Mutating a nanobody against an archaeal putative zinc protease

The target is the putative ATP-dependent zinc protease domain-containing protein from Candidatus Woesearchaeota.

Target sequence (possibly a single domain): MQIFNNFPTLYDKKRADIMKHTVIGLVENVKICRRTYKARIDTGAKRCSIDKTIARKLGLGPIIKTAKVKSVHGESERPVVKTTVTIKNRTFNATFNLADRKEMSYPVLIGRNVLKHGFLIDTMKQ

Starting nanobody, numbered sequentially rather than by an antibody scheme: QVQLVETGGGLVQPGGSLRLSCTASGFTFGNSIMTWYRQAPGKQRELVAVIFLKDGYSNYTDSVRGRFTISRDNTKNMVYLQMNSLKPEDTAVYYCNVNGNKSWGQGTQVTVSS

Predicted complex (target, then binder):
């Protein structure tokens, strides 16, 4: 007679908790209005941002508000739109501020308003 | 200091048109974002339209999209709001402002009534 012990370990519980989250890198492909863009993943930003020229091409709108962006040099306000964004096969209806991002590395930035929904950031992924 | 003067309001019938003007001074005009707001009696001030003065990129709230056009003339330090197909619900005092400024002009009254 063979007795087989099958208890979950603490390691197995930690793996299950991690599997409730989606792992992403510092840069990810995102889909907005059926177009794919590279996006910076930025835990320092409260809200997503998108280049205003891209927003024009995609016909994003209407504006729903303006939102303050604070810096050491004062406040600025940016128009905000809502649109769907897909990252790692998960889709969100999220707010994006509109900004001039022509000289930034990426046309899209994903902020905490999306990242708070079960994402873990692996800084070794690119 | 920022100074804002709104003009061009008036009384019109439903379906009519008006063109509002905003003269702005006291800041570097061409690098700013200008916004039109409106406030009906007893209501909070609400957003209408925005324009990036540098390149003219503009956008609108849903309630005015397709009927209102924001524009600017950097040589005259002016921003405009062309309002077409006006409705009674567009009745309000209209204000312009520049992003980050907390002071308001007197506004210009728009009344849409048959």
């Amino acid at each position: 007679m063979q007795i087989f012990n099958n208890f979950p370990t603490l390691y197995d519980k930690k793996r299950a908790d991690i599997m409730k989250h989606t792992v992403i890198g510092l840069v990810e492909n995102v889909k907005i209005c059926r177009r794919t863009y590279k996006a910076r993943i930025d835990t320092g930003a409260k809200r997503c941002s998108i280049d205003k020229t891209i927003a024009r091409k995609l016909g994003l709108g209407p504006i729903i508000k303006t939102a303050k962006v604070k810096s050491v040099h004062g406040e600025s306000e940016r128009p905000v739109v809502k649109t769907t964004v897909t990252i790692k096969n998960r889709t969100f209806n999220a707010t994006f501020n509109l900004a001039d991002r022509k000289e930034m590395s990426y046309p899209v930035l994903i902020g905490r308003n999306v990242l708070k929904h079960g994402f873990l950031i692996d800084t070794m992924k690119q | 200091q920022v100074q804002l003067v709104e003009t061009g309001g008036g009384l019109v019938q439903p379906g009519g048109s008006l063109r509002l003007s905003c003269t702005a001074s006291g800041f570097t005009f061409g690098n700013s974002i200008m916004t039109w707001y409106r406030q009906a009696p007893g209501k909070q001030r609400e957003l209408v339209a925005v324009i990036f003065l540098k390149d003219g990129y503009s956008n609108y709230t849903d309630s005015v999209r397709g009927r209102f056009t924001i524009s600017r003339d950097n040589t005259k330090n002016m921003v405009y709001l062309q309002m077409n197909s006006l409705k009674p619900e567009d009745t309000a005092v209209y204000y312009c402002n520049v992003n980050g400024n907390k002071s308001w002009g007197q506004g210009t009254q728009v009344t849409v009534s048959s």

All structures and binding outcomes here are computed predictions, with nothing measured at the bench.

1. N59W was evaluated against the starting nanobody, and the predicted effect on binding was favorable. In CDR2, N59 had hydrogen-bonded to the backbone of target L60 and rested against target I63. Tryptophan kept both interactions and also reached target K52, A55, R56 and L98, while binder Y57 traded target L98 for T53. The large ring probably helped by covering nonpolar surface, including the hydrocarbon stems of lysine and arginine, while still offering a hydrogen-bond donor. This variant became the reference.

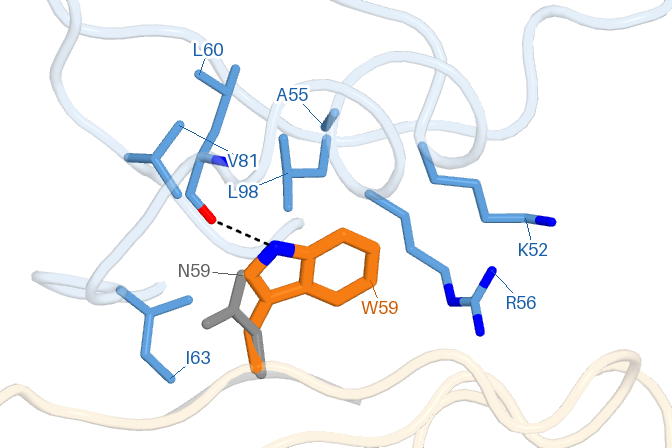
N59W among target K52, A55, R56, L60, I63 and L98, with the old side chain gray, the new one orange and target residues blue. Throughout, dashed lines are the polar contacts of just the one model drawn; the text goes by what most predictions agree on, which may be fewer bonds.

2. The W59G variant was predicted to bind far worse than the reference. With no side chain, position 59 lost the hydrogen bond to target L60 and all its packing except a glancing touch on I63. Binder R65 also came away from target P62. Glycine presumably left the patch uncovered and may have loosened CDR2, so W59 stayed.

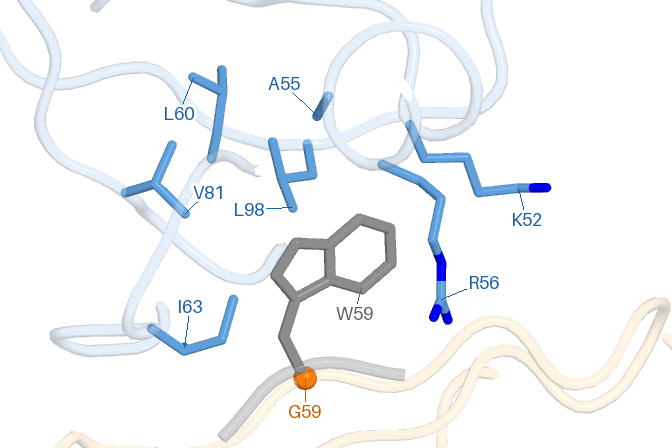
W59G with target K52, A55, R56, L60, I63 and L98.

3. If I had to sum up the prediction for F52E plus N99K, it'd be much worse. Binder F52, in CDR2, had lain against target K52, P79 and L98, and binder N99, in CDR3, had hydrogen-bonded to the backbone of target E77. The variant could not be placed on the target with confidence. Each new charge might look complementary to a nearby target residue, but losing an aromatic contact or a backbone bond could outweigh that. Neither mutation was kept.

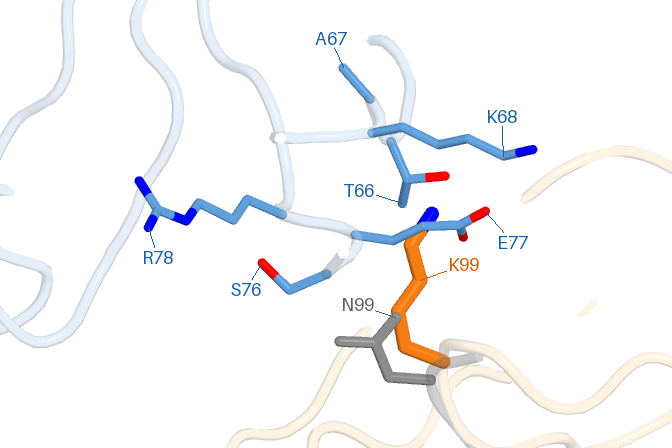
N99K laid onto the reference pose, near target T66, K68, E77 and R78.

4. With N31S and W59N, the modelled association seemed to deteriorate. Position 31, in CDR1, had no steady hold on the target as either residue. Asparagine at 59 kept the bond to target L60 and the contact with I63 but gave up K52, A55, R56 and L98, and binder Y57 returned from target T53 to L98. This essentially ran the first variant backwards, so the missing ring was the likely cause. The reference stood.

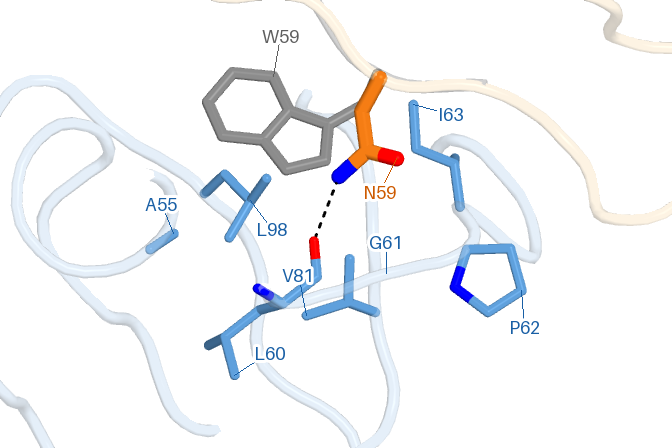
W59N beside target A55, L60, I63 and L98.

5. The affinity of the D55E plus Y57E variant was estimated to be far below that of the reference. In CDR2, D55 had formed a salt bridge with target K52, and Y57 had packed against target K52, T53 and R56. No reliable pose emerged. Acids sound suitable beside lysine and arginine, but E57 offered less surface for their stems, and the longer E55 may have misplaced the bridge. Both were dropped, with the blame unassigned.

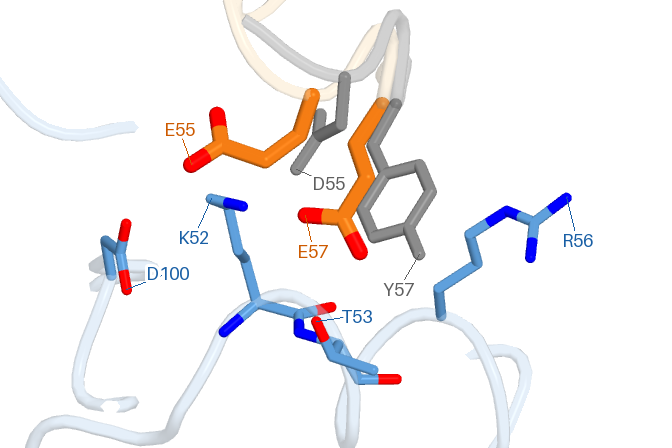
D55E and Y57E laid onto the reference pose, near target K52, T53 and R56.

6. F52M with Y57F was evaluated next, and the computed call was strongly unfavorable. These look like mild changes: a flexible thioether replaced the ring lying on target K52, P79 and L98, and the ring beside target T53 and R56 lost only its hydroxyl. Yet the binding mode became uncertain. I suspect position 52 needed shape as well as hydrophobicity, though the pair could not establish that. The reference was unchanged.

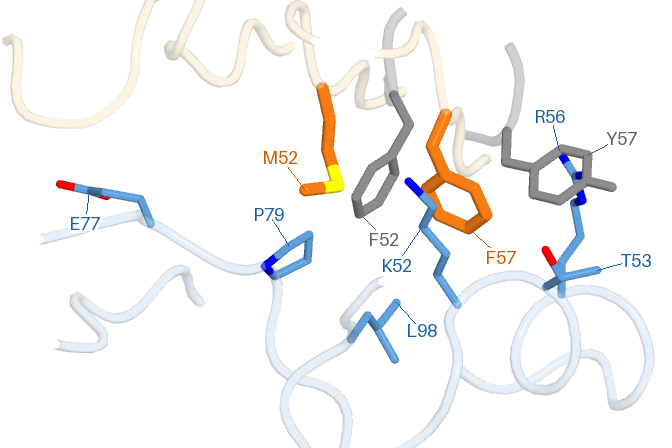
F52M and Y57F with target K52, T53, R56, P79 and L98.

7. The Y57E plus N99L variant probably bound far worse, going by the prediction. Glutamate again replaced the ring against target K52, T53 and R56, while leucine had no polar group to reproduce N99's hydrogen bond to the target E77 backbone. With no trustworthy complex to inspect, either could have been responsible, and both were discarded.

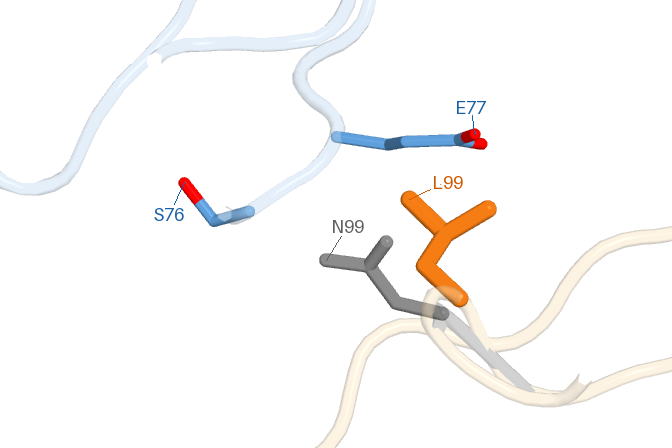
N99L laid onto the reference pose, next to target S76 and E77.

8. Summed up briefly, the forecast for F52K with Y57F was much worse. Lysine put a positive charge where the binder's phenylalanine had met target K52, P79 and L98, plausibly a poor match for another lysine and nonpolar neighbors. No dependable pose was found. Since Y57F had again come with a change at 52, the value of the tyrosine hydroxyl remained unknown. The pair was set aside.

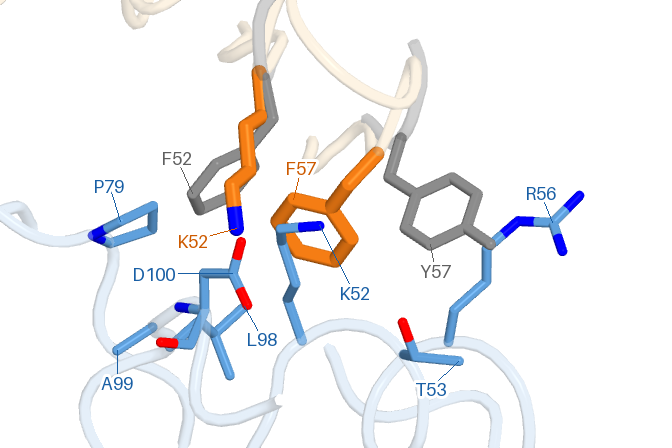
F52K and Y57F laid onto the reference pose, near target K52, R56, P79 and L98.

9. With F29W and G100S, predicted binding seemed to improve. Neither residue at CDR1 position 29 engaged the target steadily, and nor had G100 in CDR3. S100, however, hydrogen-bonded to target T66 and E77 and packed against E77. Binder I33 also gained contact with target E77, although N99 lost its backbone bond there. The small hydroxyl meeting polar partners was the most visible explanation, but W29 could have contributed indirectly. Both entered the reference.

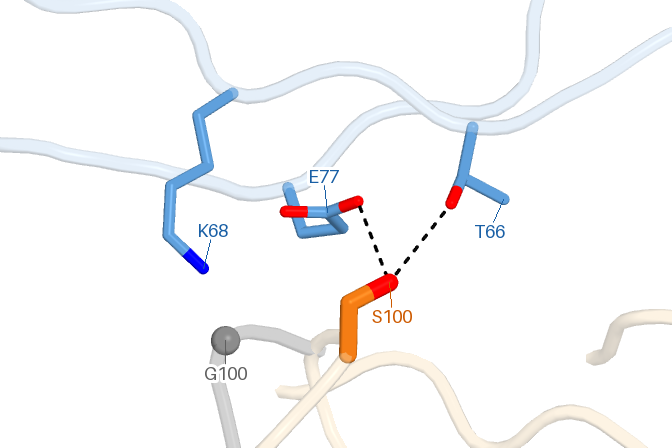
G100S with target T66, K68 and E77, the old binder laid onto the new pose.

10. The N99V variant's affinity was estimated to be much lower than the new reference's, and its pose could not be settled. By now N99 only packed against target E77, so a lost hydrogen bond to the target was not the explanation. Branched, nonpolar valine may have suited the acidic neighbor poorly or distorted the short CDR3 that presented S100. This single mutation showed that the position mattered in its own right, and N99 stayed.

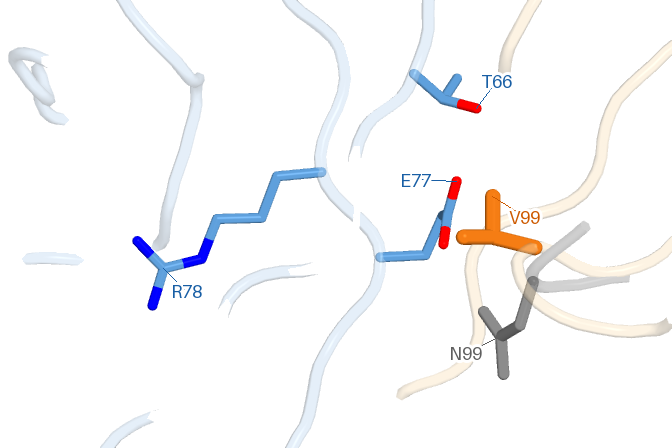
N99V laid onto the reference pose, near target T66, E77 and R78.

11. Y57K with S100K was assessed, and the predicted effect was strongly unfavorable. K57 brought a positive charge to the site beside target K52 and R56. K100 might have paired with target E77, but it replaced the compact hydroxyl that had bonded to both T66 and E77. Repulsion, poor fit or both could explain why no convincing pose remained. Neither went forward.

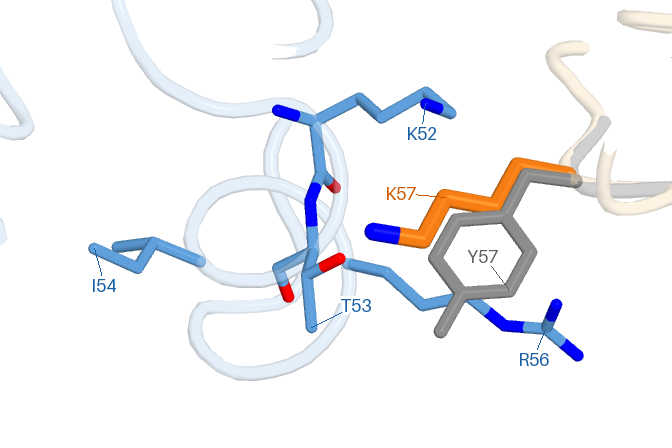
Y57K laid onto the reference pose, beside target K52, T53 and R56.

12. The G30N plus Y57L variant was predicted to bind better than the reference. Position 30, in CDR1, made no steady target contact before or after. Leucine at 57 still packed against target K52 and R56 but let go of T53, so the contacts did not explain the gain, and neither mutation could be credited alone. An aromatic ring was evidently not required at 57 in this background. Both mutations joined the reference.

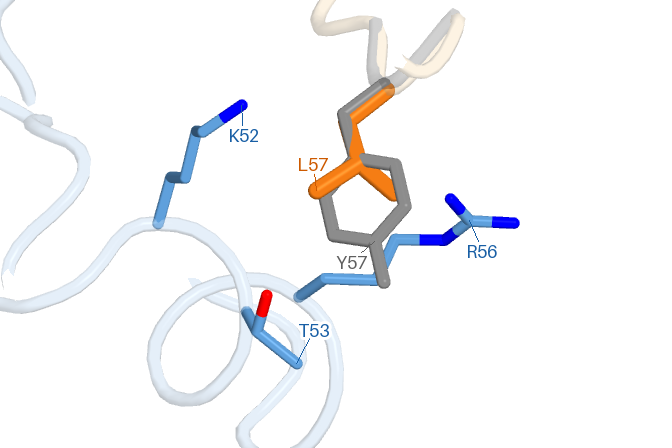
Y57L against target K52, T53 and R56.

13. In a word, the prediction for F52W with K54H was worse. W52 reached target K52, P79 and L98 just as phenylalanine had, and its CDR2 neighbor at 54 had no lasting contact either way. Elsewhere, binder I33 lost target T66, E77 and P79, binder L47 and T61 picked up target T66 and I63 respectively, and binder K102 came near the like-charged target K68. The bulkier ring may have shifted the nanobody, though H54 could not be excluded. The reference was retained.

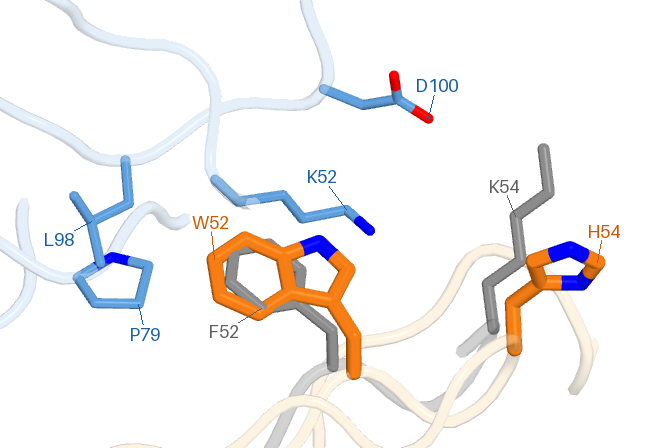
F52W and K54H with target K52, P79 and L98.

14. With I33D and N99K, the computed association seemed to deteriorate sharply. I33, in CDR1, had packed on target T66, E77 and P79, whereas aspartate only grazed the last two. K99 ended up near the positive target R78 instead of resting on E77. Binder S100 lost its hydrogen bonds and packing, and a new contact between binder L47 and target T66 did not compensate. Both new charges plausibly met like charges, and both were rejected.

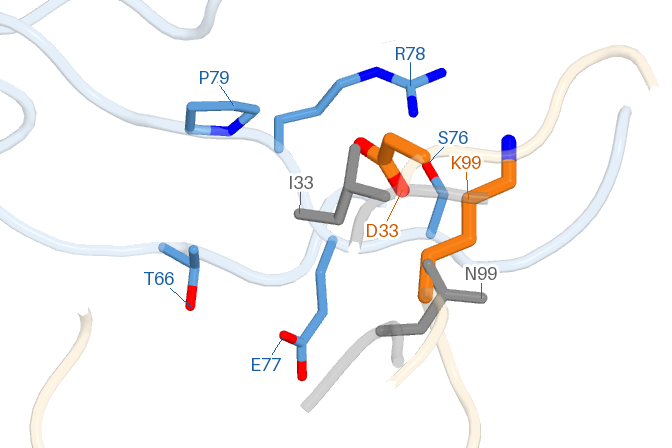
I33D and N99K among target T66, E77, R78 and P79.

15. The affinity with F52M and W59D was estimated to be far lower than the reference's, with no well-defined pose. This removed both CDR2 rings that had shared target K52 and L98. Aspartate could neither cover target A55 and I63 as tryptophan had nor donate a side-chain hydrogen bond to the L60 backbone. That fitted the earlier losses at 59, though M52 may have added to the damage. Neither was adopted.

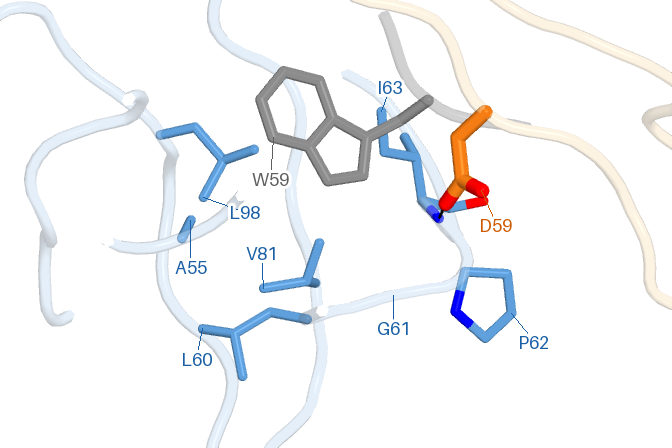
W59D near target A55, L60, I63 and L98.

16. V50L with F52I was evaluated, and the modelled call was strongly unfavorable. In CDR2, V50 had touched target I63 and P79, but leucine kept only P79. I52 lost target P79 and L98 and merely brushed K52. Binder I33, L47 and W59 also lost target T66, K65 and K52, respectively. Both replacements were hydrophobic, which suggested that this central patch depended on side-chain shape. The reference stayed as it was.

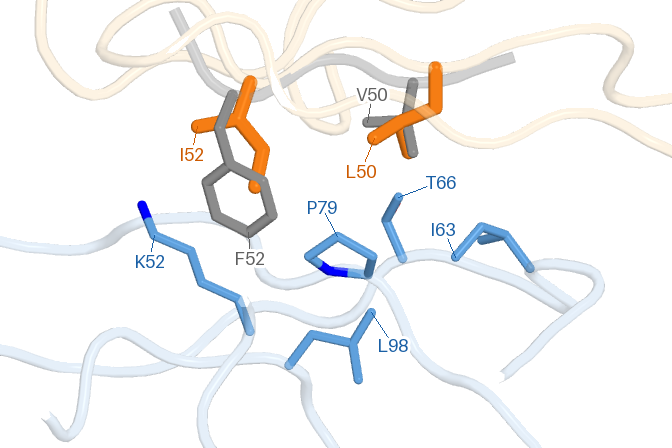
V50L and F52I with target K52, I63, T66, P79 and L98.

17. The I33Y plus W59V variant was expected to bind far worse, and its placement on the target was unresolved. Tyrosine may have been too bulky for isoleucine's spot against target T66, E77 and P79. Valine was nonpolar, but lacked tryptophan's reach across target K52, A55, R56, I63 and L98 and its donor for L60. Their effects could not be separated, and neither was kept.

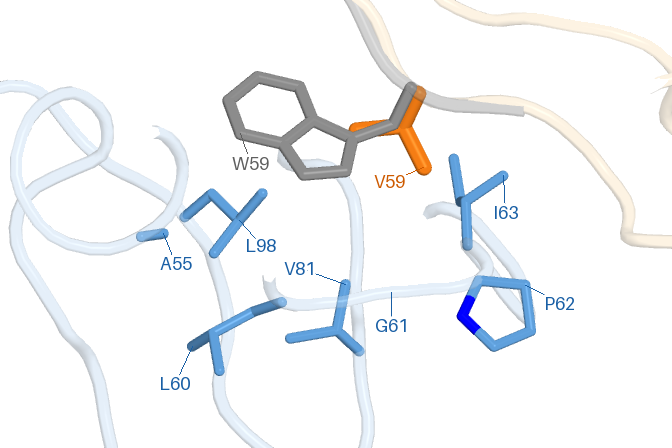
W59V laid onto the reference pose, near target A55, L60, I63 and L98.

The best design overall was variant 12, carrying F29W, G30N, Y57L, N59W and G100S. It had a confidently modelled interface and was predicted to bind far better than the starting nanobody.

Final sequence: QVQLVETGGGLVQPGGSLRLSCTASGFTWNNSIMTWYRQAPGKQRELVAVIFLKDGLSWYTDSVRGRFTISRDNTKNMVYLQMNSLKPEDTAVYYCNVNSNKSWGQGTQVTVSS

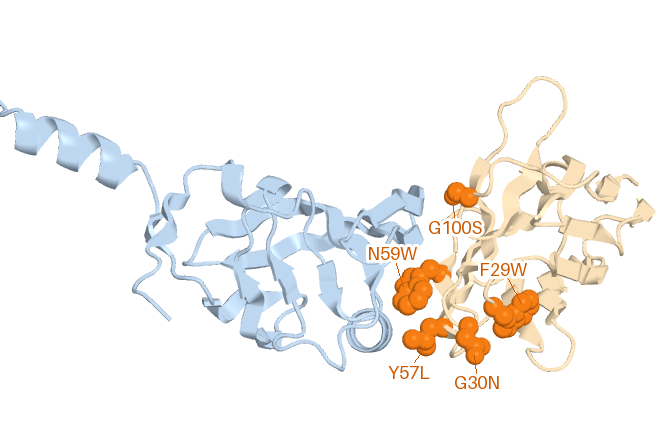
The whole final complex, with the target pale blue, the binder pale orange and side chains that differ from the start as orange spheres.

For this target, the predictions favored a closely fitted, largely nonpolar CDR2 surface. The best-supported choice was tryptophan at binder position 59, covering target K52, A55, R56, I63 and L98 while bonding to the L60 backbone. Around it, the preferred design had phenylalanine at 52 against target K52, P79 and L98, compact V50 against I63 and P79, and uncharged L57 along K52 and R56. Binder D55 supplied the salt bridge to target K52. The framework took part too, though it was never varied: L47 packed on target I63 and K65, Y60 made a backbone-to-backbone hydrogen bond with I63, and D62 rested on P62.

Near target T66 and E77, the predictions favored aliphatic I33, which also reached target P79, and the small polar pair N99 and S100. W29 and N30 came along in improved variants without any steady contact, so their value was uncertain.

The clearest things to avoid were shrinking W59 and putting valine at 99. Variants that replaced F52, even with other hydrophobic residues, or put charges at 33, 52, 57, 59, 99 or 100 also scored poorly, although that evidence came from paired mutations. Despite the many charged residues on this face of the target, the predictions favored shape fit and well-placed hydrogen bonds over added charge.